Nanobody replacements against a SpoIIAA-like protein from Flavobacteriaceae

A helical tryptophan marked this site on a SpoIIAA-like protein from Flavobacteriaceae, with a tyrosine, lysines and aliphatic side chains around it. All structures and binding effects here were computed, and none was tested experimentally.

Target sequence: MRIEDSIYKDKYVKKITIEIGELYFFERFIVSEINEGAHFTWTIAEKIINHAYDHYGKDIKVVYIANRINTYNINPQDWLNFYKERHHLEGLAIVAYTKLGLMNVVLEKIFTQTRLKKFNNLDDAIKWALSLEDSRNLKATNEF

Starting nanobody: EVQLVESGGGLVQAGGSLRLSCVASGITSGLDFAAWYRQPPGNERDWVATILGSYTVYADSVKGRFTVSRDNAKNTLYLQMNSLEPEDTATYYCWDANSEIWGQGTLVTVSS

Predicted structure:
Amino acid sequence: MRIEDSIYKDKYVKKITIEIGELYFFERFIVSEINEGAHFTWTIAEKIINHAYDHYGKDIKVVYIANRINTYNINPQDWLNFYKERHHLEGLAIVAYTKLGLMNVVLEKIFTQTRLKKFNNLDDAIKWALSLEDSRNLKATNEF
Amino acid sequence: EVQLVESGGGLVQAGGSLRLSCVASGITSGLDFAAWYRQPPGNERDWVATILGSYTVYADSVKGRFTVSRDNAKNTLYLQMNSLEPEDTATYYCWDANSEIWGQGTLVTVSS
């Protein structure tokens, strides 16, 4: 289900169109919807990272939700770059409506030691993203 | 505790072939996610090829001429280089994703 066809269409705070798709910025997570057959390069990933820095600041790690309503691949020549930078994310959710195939192996190997979770619906992915935010947002209870 | 040692480099005439080896020690998973890079003299290190499980991918400049293979029993990654050209002159490095370790490199010189 696309964000714009979901109950979340009025819940994102910013929508950004990039060369290969759409980004939807929520309070502490991003949902991407990438075009069919796109090549997800490291150059594209850097643009997404820069948009995230502009929106959240550089000190916030976000959960990234890849809502794979279309089929696309991480560009093989950039797998090392994605691997080296894998720790920028608080978590990575993959919402898949069809079998991932090779991309399943690629994602597991690139994002080893990262909080990676797969879902078959957008709702469960968003619930998971919010659960990670809650565990990080422990309030200080100290007073002056 | 992981070491990668490249070998098989040397001087070769244009059109010739070489087979590079990268032997890993201290590694428990084999070279399941690994790559070859090369650094031409005075230049940056360039990606050559990657192996990920049973899948291999190549830079356009070497596609059809170079082949990556792996022998898991020997913890060894291979780069078969055919139809070598002077532009292939570089120090060749292997890299292992799981250990994040580079080898020390092996020099390949292709004369015209």
């Amino acid at each position: 289900m696309r964000i714009e066809d979901s109950i979340y269409k009025d819940k994102y705070v910013k929508k950004i169109t990039i060369e290969i798709g759409e980004l939807y910025f929520f309070e502490r997570f991003i949902v991407s919807e990438i075009n069919e057959g796109a090549h997800f390069t490291w150059t594209i990933a850097e643009k997404i990272i820069n948009h995230a820095y502009d929106h959240y600041g550089k000190d916030i790690k976000v959960v990234y939700i890849a809502n794979r309503i279309n089929t696309y691949n991480i560009n093989p020549q950039d797998w090392l770059n994605f691997y080296k930078e894998r720790h920028h994310l608080e978590g990575l959710a993959i919402v898949a409506y069809t079998k991932l195939g090779l991309m399943n192996v690629v994602l597991e190997k690139i994002f080893t030691q990262t909080r990676l979770k797969k879902f078959n619906n957008l709702d469960d992915a968003i619930k998971w993203a919010l659960s990670l935010e809650d565990s990080r947002n422990l309030k200080a209870t100290n007073e002056f | 505790e992981v070491q990668l040692v490249e070998s098989g480099g040397g001087l070769v005439q244009a059109g010739g072939s070489l087979r590079l080896s990268c032997v890993a020690s201290g590694i428990t998973s084999g070279l399941d996610f690994a790559a070859w890079y090369r650094q031409p003299p005075g230049n940056e290190r360039d990606w050559v090829a990657t192996i990920l499980g049973s899948y291999t991918v190549y830079a356009d400049s070497v596609k059809g001429r170079f082949t990556v293979s792996r022998d898991n029993a020997k913890n060894t990654l291979y780069l078969q280089m055919n139809s070598l050209e002077p532009e292939d002159t570089a120090t060749y490095y292997c890299w292992d994703a799981n250990s994040e370790i580079w080898g020390q490199g092996t020099l390949v010189t292709v004369s015209s």

Numbering runs sequentially along each chain, without antibody conventions. The starting nanobody faced target P76, Q77, W79, L80 and Y83 in one helical stretch, and L102, V106, K109 and I110 in another. Each round modified the best design so far, called the template. Replacements always refer to the binder.

The first round combined Y55L in CDR2 with W95E in CDR3. Y55 had touched target L102, and W95 target L80 and Y83. For this variant, the predicted strength of binding grew greatly, and it became the template. The pose shifted: L55 met target V106, E95 formed a salt bridge with target K84, and binder A97 and N98 gained contacts along that helix. The salt bridge from binder D32 to target K109 was lost. The new seating may have mattered more than either side chain alone.

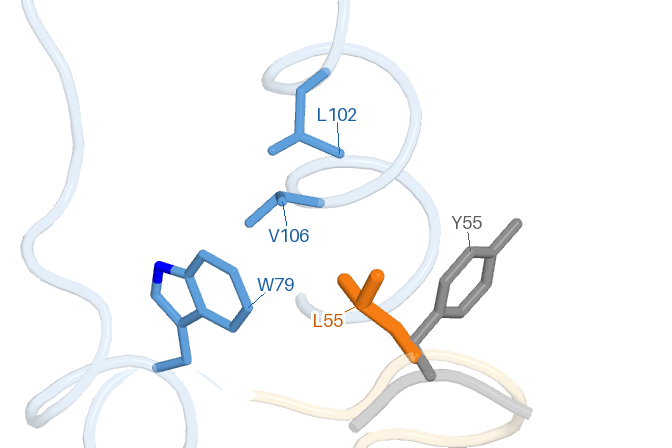
Y55L near target W79, L102 and V106, with the old binder overlaid on the new pose, the old side chain gray, the new orange and target residues blue. Dashes in these pictures mark polar contacts in a single prediction; the discussion ignores those that don't recur across predictions.

Next came T50L, at a CDR2 threonine that now rested against target L80. The model indicated severely impaired binding, and the template stayed. The variant could not be placed reliably. Leucine is larger and lacks threonine's hydroxyl, so crowding was a plausible cause.

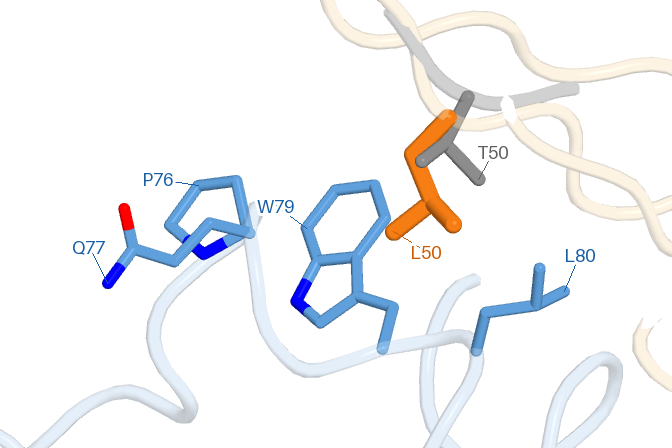
T50L overlaid on the template pose, near target P76, Q77, W79 and L80.

Round three paired S54E in CDR2 with A97Q in CDR3. S54 had only grazed target K109, while A97 nestled against target L80, Y83 and K84. The predicted effect on binding was strongly negative, and the pair was dropped. No dependable complex emerged. Glutamine may have fitted poorly in alanine's niche, although the glutamate could also have been responsible.

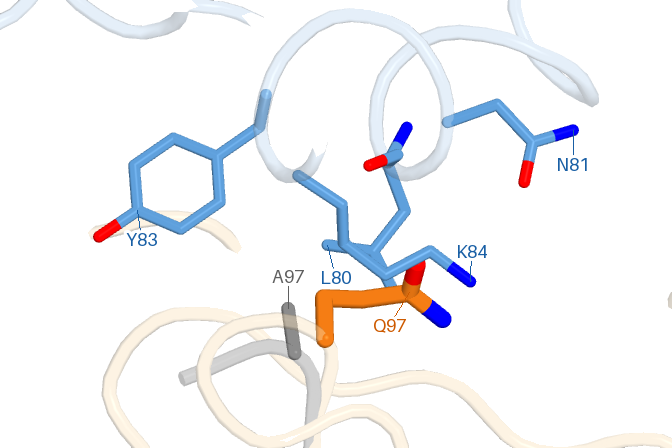
A97Q overlaid on the template pose, near target L80, Y83 and K84.

Round four tried L52T and A97G. L52, in CDR2, had leaned on target W79 and K109, and A97 on target L80, Y83 and K84. With these replacements, the binder was predicted to bind far less readily, so neither was kept. Its placement was uncertain. Both removed nonpolar surface, and glycine may also have loosened CDR3.

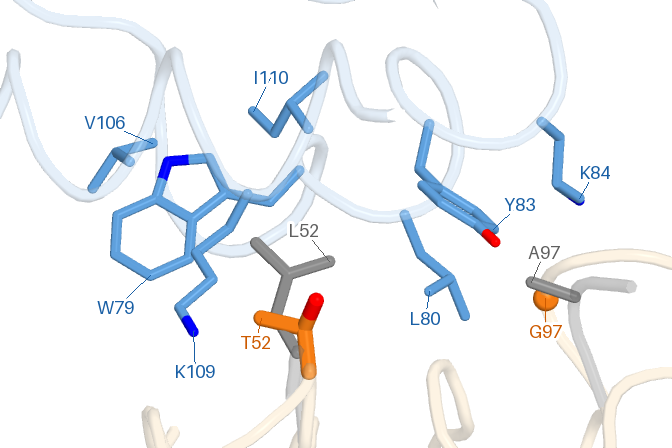
L52T and A97G overlaid on the template pose, near target W79, L80, Y83 and K109.

E95I and A97M followed, replacing the salt bridge partner of target K84 and the alanine beside target L80, Y83 and K84. Upon this change, the complex was predicted to form about as readily, and the template was retained. In a shifted pose, I95 touched target L80 and M97 reached W79 and L80. Binder D32 regained target K109, but L55 left target V106 and N98 lost its hydrogen bond to target Y83. Gains and losses apparently balanced.

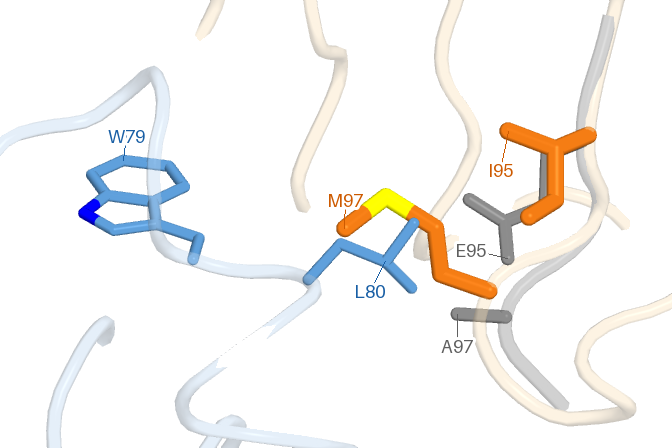
E95I and A97M near target W79 and L80, with the old binder overlaid on the new pose.

Round six tested F33S alone, at the CDR1 phenylalanine lying against target Y83. The predicted consequence was greatly weakened binding, and F33 stayed. The model found no trustworthy arrangement. Serine probably could not supply the broad surface that a ring offered the target tyrosine.

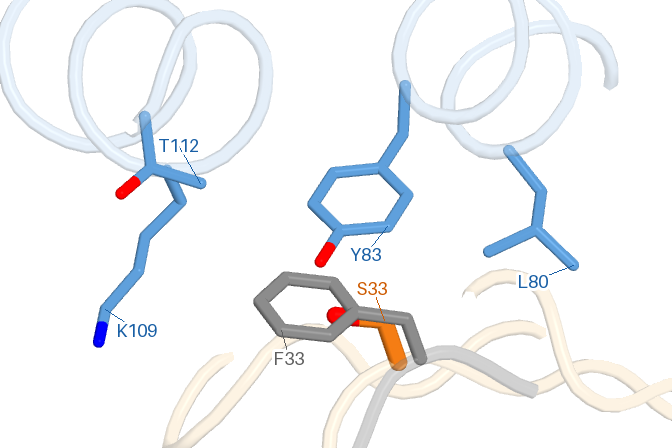
F33S near target L80, Y83, K109 and T112.

Round seven combined T50F and L52M, whose original residues touched target L80 and target W79 and K109, respectively. For this variant, the predicted strength of binding shrank sharply, leaving the template unchanged. No reliable pose was obtained. Given the T50L result, bulk at position 50 was the likelier problem, and the methionine could not be judged separately.

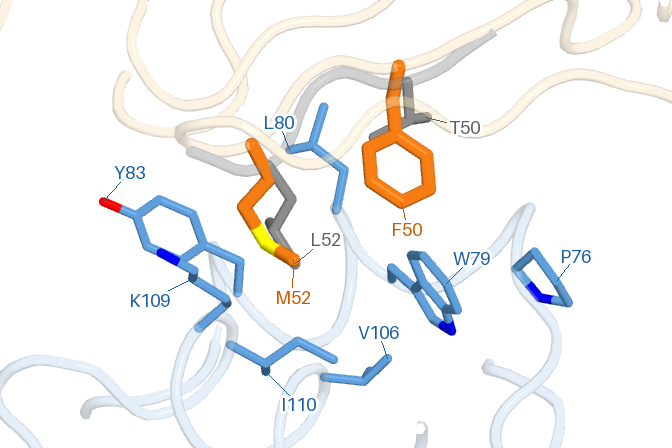
T50F and L52M overlaid on the template pose, near target W79, L80 and K109.

Round eight brought V57K and E95W. V57, in CDR2, had covered target P76 and W79, while E95 paired with target K84. The model reported heavily impaired binding, and both were set aside. The binder had no well-defined position. Putting a charge against proline and tryptophan rings may have been costly, but the salt bridge was removed at the same time.

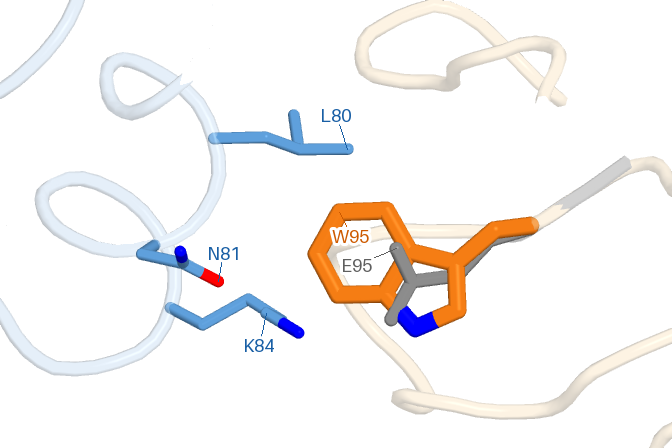
E95W overlaid on the template pose, near target L80, N81 and K84.

Round nine joined L55K with E95W, altering the contact with target V106 and again the partner of target K84. The computed effect on binding was strongly negative, so the template stood. The complex was again poorly defined. Lysine seemed ill suited to a nonpolar patch near target K109, though this pairing could not separate its effect from the tryptophan's.

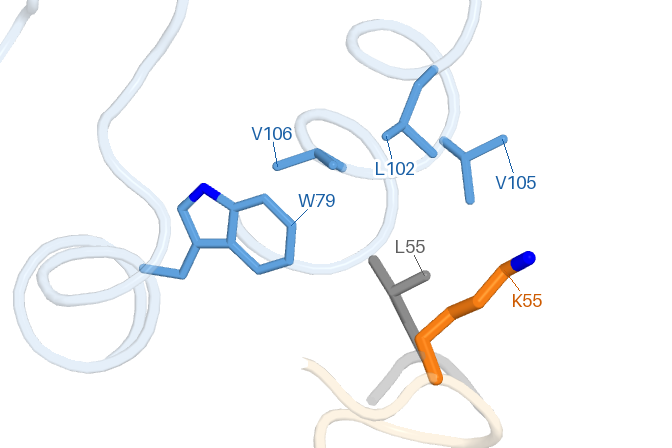
L55K overlaid on the template pose, near target W79, L102, V105 and V106.

Round ten applied T50L and A97K to the small residues flanking target L80, with A97 also touching target Y83 and K84. The binder was now expected to bind much less readily, and the pair was discarded. No credible pose resulted. T50L had been damaging by itself, so little could be learned about the lysine.

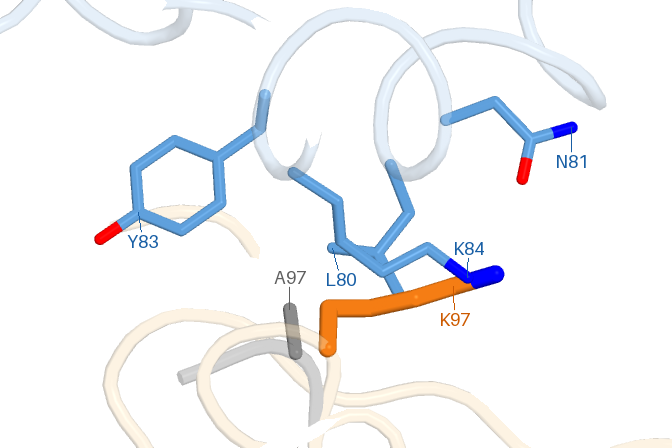
A97K overlaid on the template pose, near target L80, Y83 and K84.

Round eleven paired F33Y with L52M. F33 had contacted target Y83, and L52 target W79 and K109. Upon these replacements, the modeled complex formed more readily, and both entered the template. Y33 spanned target L80, Y83 and K109 and made a hydrogen bond to the K109 backbone, presumably through its added hydroxyl. The flexible M52 reached target W79, L80 and I110. Both now linked the two helical stretches, and either could have driven the gain.

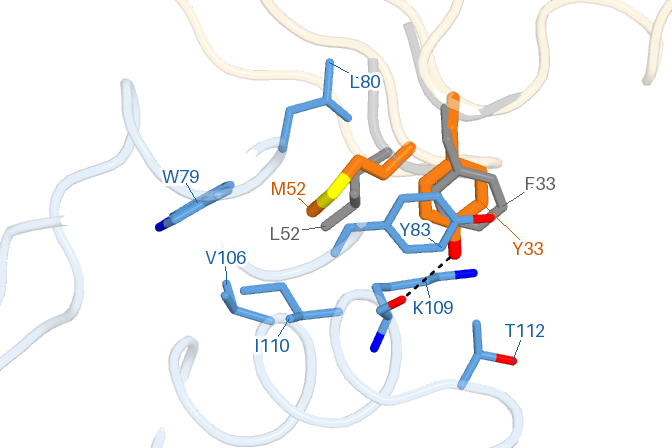
F33Y and L52M near target W79, L80, Y83, K109 and I110.

Round twelve tried Y33V and E100D. Y33 had bridged target L80, Y83 and K109, while E100 in CDR3 lay against target K84. The predicted consequence was weakened binding, and neither was adopted. V33 kept target L80 and Y83 but lost K109, including the hydrogen bond, and binder M52 left target L80. A new salt bridge from D100 to target K84 apparently did not compensate.

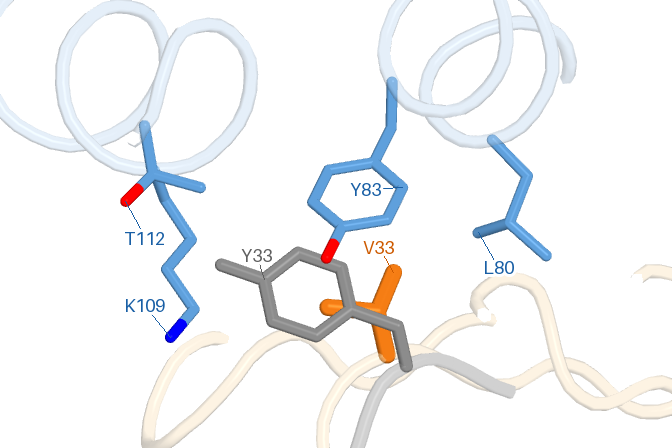
Y33V near target L80, Y83, K109 and T112.

Round thirteen made E95W alone, exchanging the salt bridge partner of target K84 for the starting residue. For this variant, the predicted strength of binding grew, and it became the template. W95 lay against target L80 and K84, while binder E100 took over the salt bridge and A97 lost contact with that lysine. The ring probably added nonpolar coverage without sacrificing charge pairing. This cast suspicion on the lysines in rounds eight and nine, although those used an earlier template.

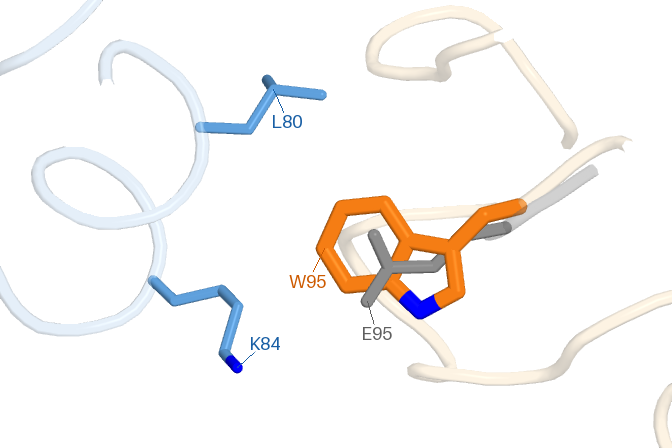
E95W near target L80 and K84.

Round fourteen combined Y33A and S54E, changing the tyrosine that spanned target L80, Y83 and K109 and the serine at the fringe of K109. The model returned badly impaired binding, and the template was kept. A33 touched only target Y83, while E54 formed a salt bridge with target K109. As in round twelve, an added charge pair seemed a poor substitute for the ring.

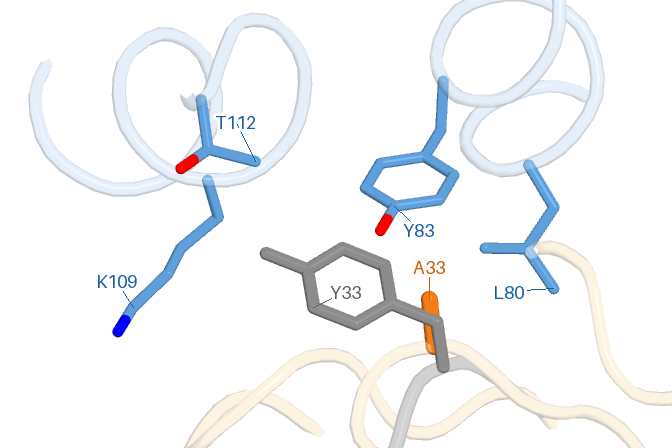
Y33A near target L80, Y83, K109 and T112.

Round fifteen paired Y33F with N98L. Y33 had hydrogen bonded to the target K109 backbone, and N98 in CDR3 to target Y83. The predicted effect on binding was strongly negative, and both were rejected. F33 touched target W79 and Y83, and L98 scarcely reached Y83. Binder T50 and M52 left target L80 and L55 left V106, although D32 paired with target K109. The lost hydrogen bonds may have held the binder in register, but their contributions were not separated.

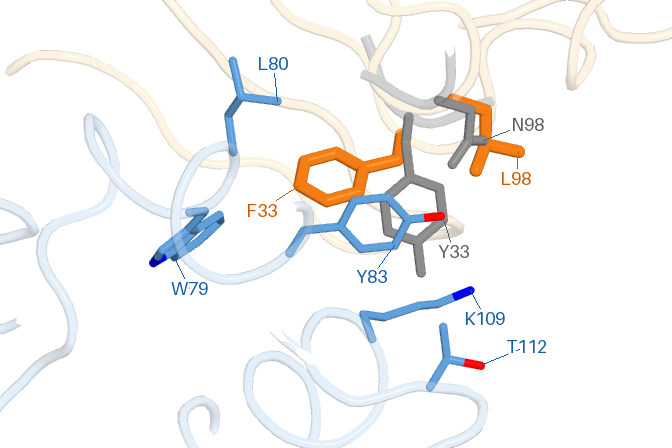
Y33F and N98L near target W79, L80, Y83 and K109.

Round sixteen introduced T50M and V57W, where threonine had met target L80 and valine target P76 and W79. The binder was predicted to bind far less readily, so the template remained. No convincing complex was modeled. Both side chains were larger, and crowding would fit the earlier results at position 50.

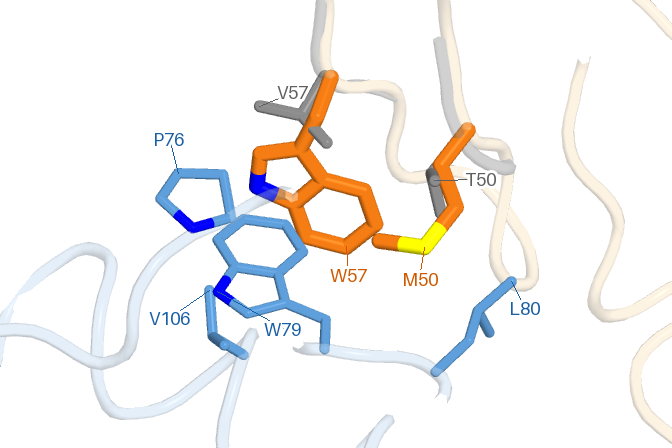
T50M and V57W overlaid on the template pose, near target P76, W79 and L80.

The best design came from round thirteen and differed from the start by F33Y, L52M and Y55L. It had a confidently modeled interface and far better predicted binding.

Final nanobody: EVQLVESGGGLVQAGGSLRLSCVASGITSGLDYAAWYRQPPGNERDWVATIMGSLTVYADSVKGRFTVSRDNAKNTLYLQMNSLEPEDTATYYCWDANSEIWGQGTLVTVSS

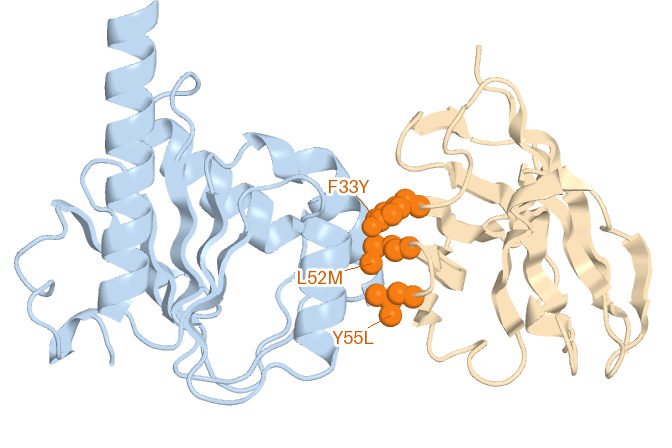
The final complex, with the target pale blue, the binder pale orange and side chains differing from the start as orange spheres.

Overall, the predictions favored nonpolar coverage of target W79 and L80, supported by well-placed polar contacts. Binder position 33 did best with tyrosine, whose ring met target Y83 and which hydrogen bonded to the K109 backbone. Aliphatic M52, L55 and V57 surrounded target W79 and extended to I110, V106 and P76, respectively, while framework W47 covered target P76 and Q77. In CDR3, the favored arrangement was a large W95 over target L80 and K84, a small A97, a hydrogen-bonding N98 at target Y83 and an acidic E100 paired with K84.

The clearest things to avoid were shrinking position 33 and enlarging T50. Lysine at 55 or 57, and glutamine, lysine or glycine at 97, also accompanied poor predictions, but only in combination with other replacements. New salt bridges did not rescue predicted binding when the tyrosine was removed.